Interviewer: The target is a restriction endonuclease type IV Mrr domain-containing protein from Thermoprotei.

Its sequence: MLEEGLYLALLKLVREGQAGLGELEEISSLGGDVLVKLLEGLPLRVEEGVVVVEDVAALLVECWRRGIDPVRLALGAGWRDFERLCARVLEEAGYEAVTNLRFKWRGRRYEIDVAAFRRPRVLAVDCKRWSRLRASSLKRAAEAQKARADALAGALRSTHSLAGRVAGWGEVRVYPVVVSIHEGGLRVYEGVPLVPMLKLPGFLREFEAYEEEELYVATR

The starting minibinder: MLREKLKEILKKLANTDDPKEREKLMEELFELVYENMGGDISIEDEIIFFVLLMFYISFKGGLSEEDQKRFAKSALRLIEAFEEEEKKR

Co-folded model of the target and the binder:
């Protein structure tokens, strides 16, 4: 589609700061005349067949005026470690957060994008950077995170490398959570919260209320 | 009021040479965004928040002093552009 081709060209420009006009034609699948017209009036400079981004913020504003999603562009270009942002938000909410927690359980290897610890709760967070949020993709992410939460619950009680993280807790409750960039139309799937990043602080403040609504929890 | 506080922090970030002061200002910026991102927000403020969160993560990832100041100036200009557009309505 023309909209997707233009988006890909803009993403390359925002990500790299500049790009050859031929490269933009290739990645966008747009003819040069069409591409130049579509880029006309954007805060871009063209020098000897190279398009240069002079001001990323101004580019994002102009994209917004034209109906191009600037959040999708900024996240595609600037969110190099979405997991660290999730962890930082969880830390602000009082959790001890660890990114890319790796462990083994019953002979299988697992990785949790962000594991956040606040007695008696552990949040096992899956971070989805993709801007296209189909219900089926969110459902699959929720199902996969349930499996990871089950495995983490087992490993926390049985694996010496993880036991120190919950030492002295007694009860340990592991909750799978999926955090995404955009709201995808589903808030909860089979007890797994599906939380947009900008709504994560609100979700964390009211987390106990969601437990009353039968959130999935992995224990023992 | 939120935007005025954000612009004040960004102006200071653009003009201070003290790395400790910049770190303090970046944490203040994050806290201000964090306190305000939990509710319904305008599309314009959503864009601002994501840009500022991108700035914060880039800063923690080791953004150069020159790039820190340049990013702060760009974010300030973004907010000002939205305010200018809103006045023309």
């Amino acid at each position: 589609m023309l909209e997707e081709g233009l988006y890909l060209a803009l993403l390359k420009l925002v990500r790299e700061g500049q790009a050859g006009l031929g490269e933009l034609e290739e990645i966008s699948s747009l003819g040069g005349d069409v591409l130049v017209k579509l880029l006309e009036g954007l805060p871009l400079r063209v020098e000897e067949g190279v398009v240069v981004v002079e001001d990323v913020a101004a580019l994002l504003v102009e994209c917004w005026r034209r109906g191009i999603d600037p959040v999708r562009l900024a996240l595609g270009a600037g969110w190099r470690d979405f997991e660290r942002l999730c962890a930082r938000v969880l830390e602000e909410a009082g959790y001890e957060a660890v990114t890319n927690l790796r462990f083994k359980w019953r002979g299988r290897r697992y990785e949790i994008d962000v594991a956040a610890f606040r007695r008696p709760r552990v949040l096992a967070v899956d971070c989805k950077r993709w801007s296209r949020l189909r219900a089926s993709s969110l459902k699959r992410a929720a199902e996969a995170q349930k499996a990871r939460a089950d495995a983490l619950a087992g490993a926390l009680r049985s694996t010496h490398s993880l036991a120190g993280r919950v030492a002295g807790w007694g009860e340990v409750r592991v909750y799978p959570v999926v955090v995404s960039i955009h709201e995808g139309g589903l808030r909860v799937y089979e007890g797994v919260p599906l939380v947009p990043m900008l709504k994560l602080p609100g979700f964390l403040r009211e987390f106990e209320a969601y437990e009353e609504e039968e959130l999935y929890v992995a224990t023992r | 009021m939120l935007r005025e506080k954000l612009k004040e922090i960004l102006k200071k970030l653009a003009n201070t040479d003290d790395p400790k002061e910049r770190e303090k200002l970046m944490e203040e910026l994050f806290e201000l965004v964090y306190e305000n991102m939990g509710g319904d927000i305008s599309i314009e403020d959503e864009i601002i928040f994501f840009v500022l969160l991108m700035f914060y993560i880039s800063f923690k990832g080791g953004l150069s002093e020159e790039d820190q100041k340049r990013f702060a100036k760009s974010a300030l200009r973004l907010i000002e552009a939205f305010e200018e557009e809103e006045k023309k309505r």

Designer: Every structure and binding outcome here is a computed prediction, not a measurement.

Interviewer: Would swapping the starting design for the Y56N/S74A mutant improve predicted binding?

Designer: No, it is a setback. Binder Y56, on helix 3, rests against target R88 and hydrogen-bonds to it, and asparagine may be too short to do both. S74, on binder helix 4, only grazes target D55 and A57. The mutant has no reliable pose, so the cause is uncertain.

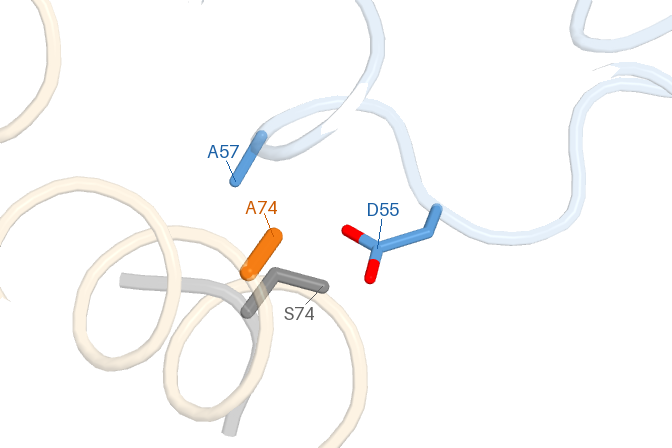
S74A near target D55 and A57, with the old side chain gray, the new one orange and target residues blue. Here and below, any dashes link polar atoms that lie close in one sampled model; the text follows the consensus of the predictions, so the two can differ.

Interviewer: Suppose F30E/E46W is introduced. What happens to binding?

Designer: It is expected to weaken. F30, on binder helix 2, lies against target R88, V89 and E92, so glutamate trades a ring for a negative charge beside an acid. Tryptophan adds bulk where helix 3 meets target L198. Either could hurt, but the mutant's placement is unclear.

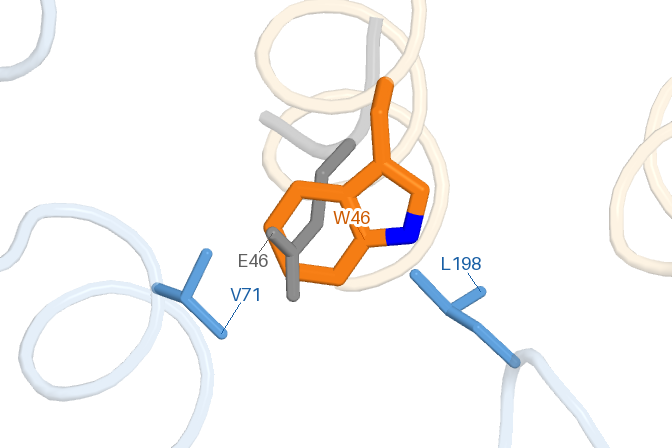
E46W, laid onto the earlier pose, with target V71 and L198.

Interviewer: True or false: G38E/F50I/S74N and the running best are predicted to bind about equally.

Designer: False; the mutant is predicted to bind worse. F50, on binder helix 3, sits among target V71, L75, I181, M197 and L198, and beta-branched isoleucine may fit this hydrophobic patch poorly. The binder also loses a flexible loop glycine near target L198 and R205 and changes the peripheral S74. Without a dependable pose, the effects stay entangled.

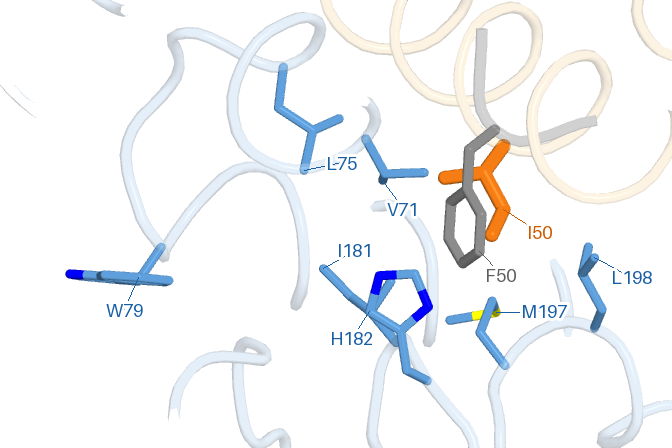
F50I among target V71, L75, I181, M197 and L198.

Interviewer: If the binder carries Y34R/I47M/R77D, does binding get stronger?

Designer: No, modelled binding weakens instead. Binder Y34 covers target V89, E92 and P201, binder I47 meets target W64 and P70, and binder R77 forms a salt bridge with target D55. The new contacts are unresolved, though aspartate would presumably turn that attraction into repulsion.

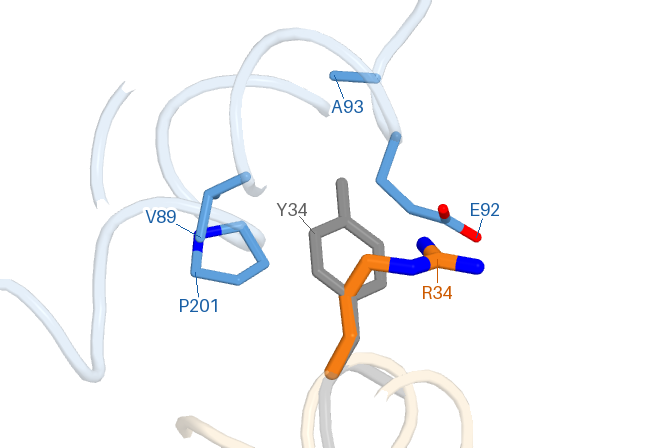
Y34R, laid onto the earlier pose, with target V89, E92, A93 and P201.

Interviewer: After M54A/S58N, does binding go down?

Designer: No, predicted binding goes up, and this becomes the running best. On binder helix 3, M54 presses on target A74, whereas alanine just brushes target A74 and L75. Neither serine nor asparagine at 58 holds a steady contact in this comparison. Less bulk may let the helix settle, but neither substitution is tested alone.

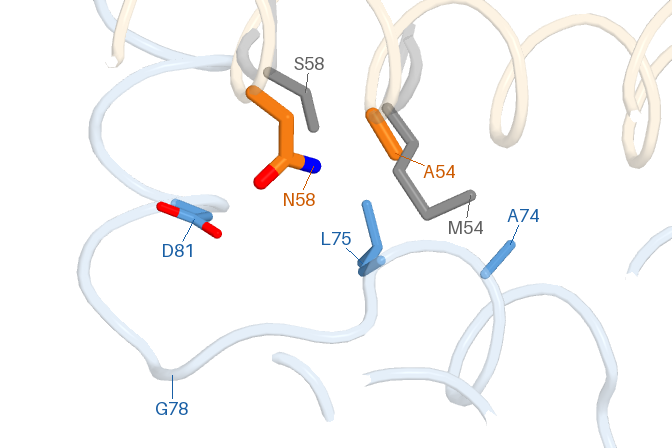
M54A/S58N with target A74, L75, G78 and D81.

Interviewer: Would replacing the running best with its F30E/G38L/E46Q mutant be an improvement?

Designer: No, it is a large predicted setback, with no trustworthy pose. The binder again loses the F30 ring against target R88 and E92. Its G38 makes a backbone-to-backbone hydrogen bond with target L198, which leucine might disturb by restricting the loop. E46Q removes a charge beside that same target residue.

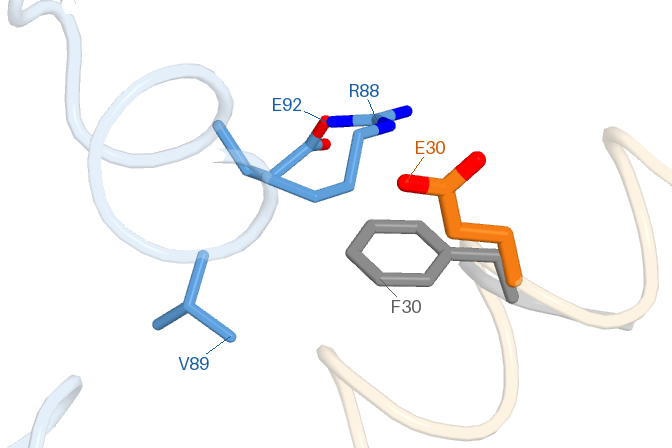
F30E, laid onto the earlier pose, with target R88, V89 and E92.

Interviewer: Suppose the binder takes E46K/V51Q/I57V. What happens?

Designer: Predicted binding weakens greatly. Along helix 3, E46K reverses a charge by target L198, V51Q adds polarity near target L60 and A74, and I57V shortens a side chain nestled against target D81, R84 and L85. Poorer packing is plausible, but the mutant cannot be placed reliably.

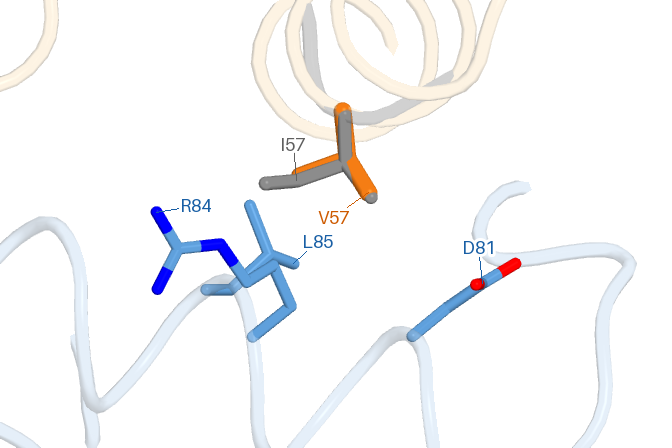
I57V, laid onto the earlier pose, with target D81, R84 and L85.

Interviewer: Claim: I41V/Y56Q/R77S leaves predicted binding about equal. True or false?

Designer: False; it is far worse. The binder gives up the tyrosine against target R88 and the arginine paired with target D55, while its loop residue I41 only skims target L198. The tyrosine and arginine seem likelier causes, though no settled pose supports that.

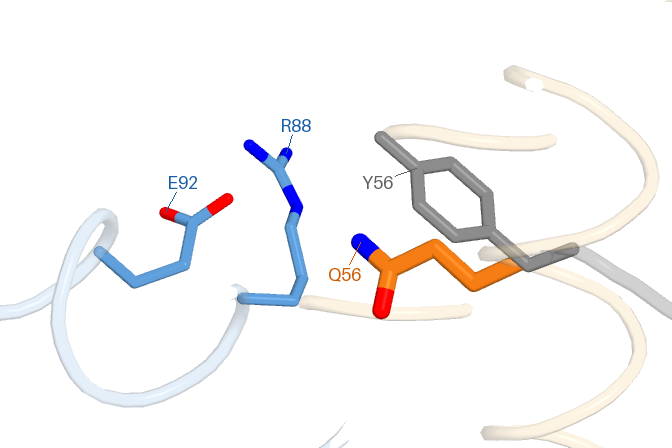
Y56Q with target R88 and E92.

Interviewer: If the binder carries M37I/I57D, does it bind more strongly?

Designer: No, it is predicted to bind much more weakly. Binder M37, on helix 2, leans on target L198 and P201, and isoleucine changes that shape. Aspartate at 57 would bring a negative charge toward target D81 and withdraw hydrophobic surface from target L85. That is inference, since the new arrangement is uncertain.

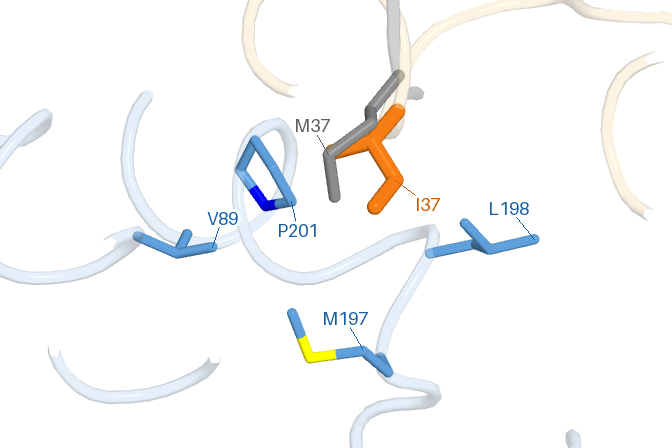
M37I with target V89, M197, L198 and P201.

Interviewer: Does binding drop after M37F/F50M?

Designer: Yes, sharply in the prediction, and no clear pose emerges. Both binder positions border target L198. Exchanging their side chains keeps the overall hydrophobicity, which suggests that shape matters here too.

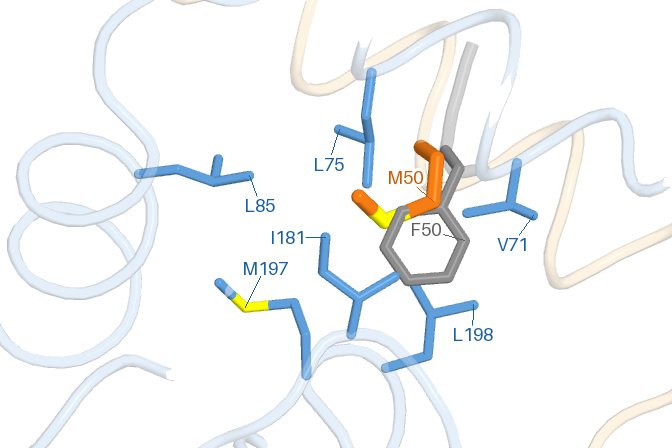
F50M with target V71, L75, L85, I181, M197 and L198.

Interviewer: Would switching to E46Q/F50L/R89Q improve on the running best?

Designer: Yes, it is a large predicted improvement, and it is carried forward. The pose shifts. Binder L50 keeps target I181 and L198 but trades target V71, L75 and M197 for W64 and W79. Binder Q46 still rests on target L198, now without a charge, and the terminal residue 89 loses its faint touch on target W64.

Elsewhere, binder I43 and I47 gain target V61, and binder V51 gains target V71. Binder F49, F82 and E85 lose their contacts with target L198, W64 and R65, respectively. Leucine may let helix 3 seat better than isoleucine or methionine does, but each comes with other substitutions, and E46Q also appears in a losing mutant.

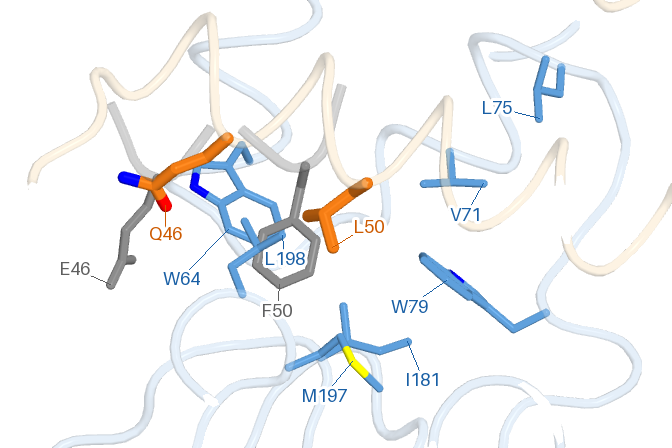
F50L/E46Q with target W64, V71, L75, W79, I181, M197 and L198.

Interviewer: Suppose I47T/I57S/K60L is added. What happens to binding?

Designer: It is expected to weaken greatly. Binder I47 spans target L60, V61, W64 and P70, and threonine keeps only P70. Binder S57 meets target W79 and L85 and hydrogen-bonds to the target's R80 backbone, while the new leucine reaches target R84. These and other gains apparently cannot offset the thinner packing, which includes binder L50 leaving target W64 and I181.

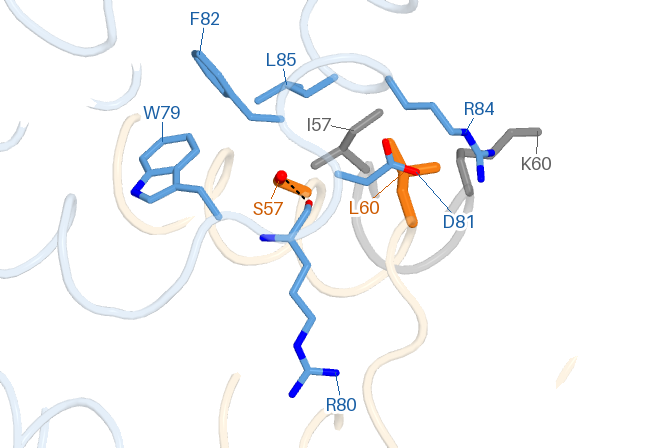
I57S/K60L with target W79, R80, D81, R84 and L85.

Interviewer: True or false: E31K/I47T and the running best have about equal predicted binding.

Designer: False; the mutant is worse. On helix 2, lysine replaces an acid near target E92 and lies against that residue, which looks favorable. But binder T47 again retains only target P70, and binder I43 and L50 lose target V61 and W64, respectively. The repeated pattern implicates the small, polar threonine without isolating it.

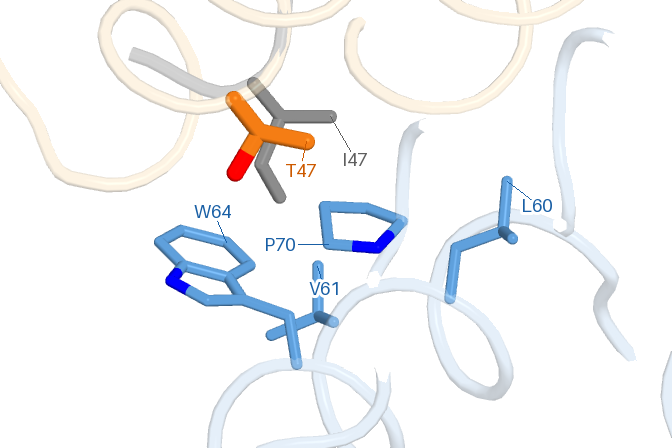
I47T with target L60, V61, W64 and P70.

Interviewer: If the binder carries F55M/F82Y/E85A, does binding strengthen?

Designer: No, computed binding weakens greatly. On helix 4, binder residue 82 moves from target A57 and V61 to V61 and W64, and E85A removes an acid near target D55. F55M loses a light touch on target L75. The pose shifts, drawing binder I43 and I47 off target V61 and binder L50 off target W64, which may outweigh new packing on target V71 and L75.

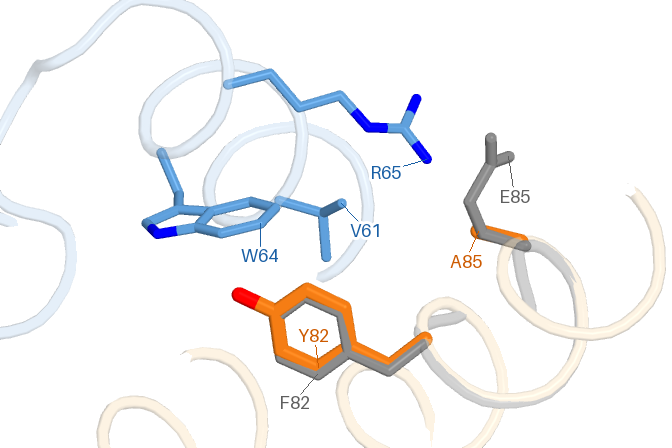
F82Y/E85A, with the old binder laid onto the new pose, beside target V61, W64 and R65.

Interviewer: After V51Y/K60L, does binding go down?

Designer: Yes, predicted binding falls steeply. Binder V51 fits against target V71 and L75, whereas tyrosine reaches target V56 and L60. The new leucine hardly meets target R84. The pose shifts and helix 3 again loses contacts with target V61 and W64, perhaps because the ring is too bulky for valine's place.

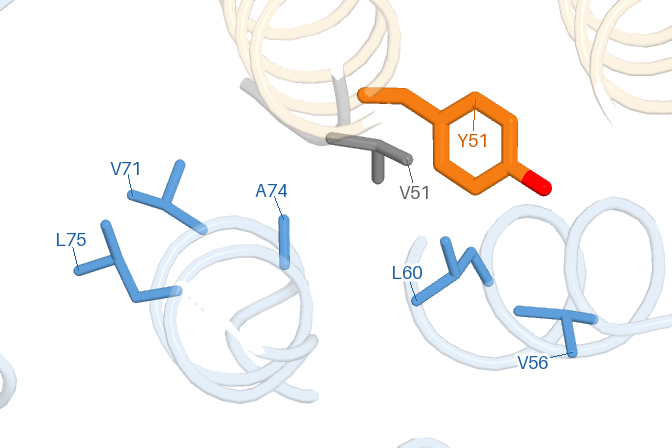
V51Y with target V56, L60, V71, A74 and L75.

Interviewer: Which design comes out best overall?

Designer: The one carrying E46Q/F50L/M54A/S58N/R89Q, predicted to bind far better than the start, with a confidently modelled interface.

Its sequence: MLREKLKEILKKLANTDDPKEREKLMEELFELVYENMGGDISIEDQIIFLVLLAFYINFKGGLSEEDQKRFAKSALRLIEAFEEEEKKQ

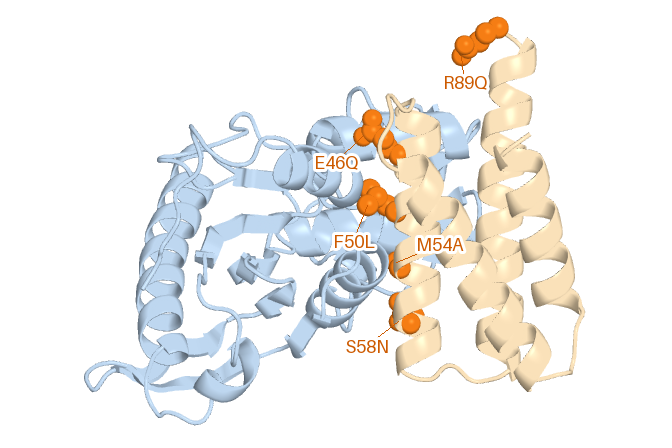
The final complex, with the target pale blue, the binder pale orange and side chains that differ from the start as orange spheres.

Interviewer: What does this target want from a binder?

Designer: The predictions favor a helix 3 face of small to medium aliphatic side chains. Binder I43 and I47 cover target V61 and W64, and binder L50 sits among target W64, W79, I181 and L198. Binder V51 and A54 meet target V71, and binder I57 meets target L85. Neutral polar residues flank them: binder Q46 by target L198, and binder N58, which in the final model hydrogen-bonds to the backbone of target G78.

Alongside, binder aromatics F30, Y34 and Y56 cover the target's R88, V89 and E92 patch, binder E27 pairs with target R88, and binder M37 rests on target L198 and P201.

The predictions disfavor mutants with acids at binder 30 or 57, smaller polar residues at 47, 56 or 57, or a large ring at 51. Because the substitutions always come in groups, each of these preferences remains an inference.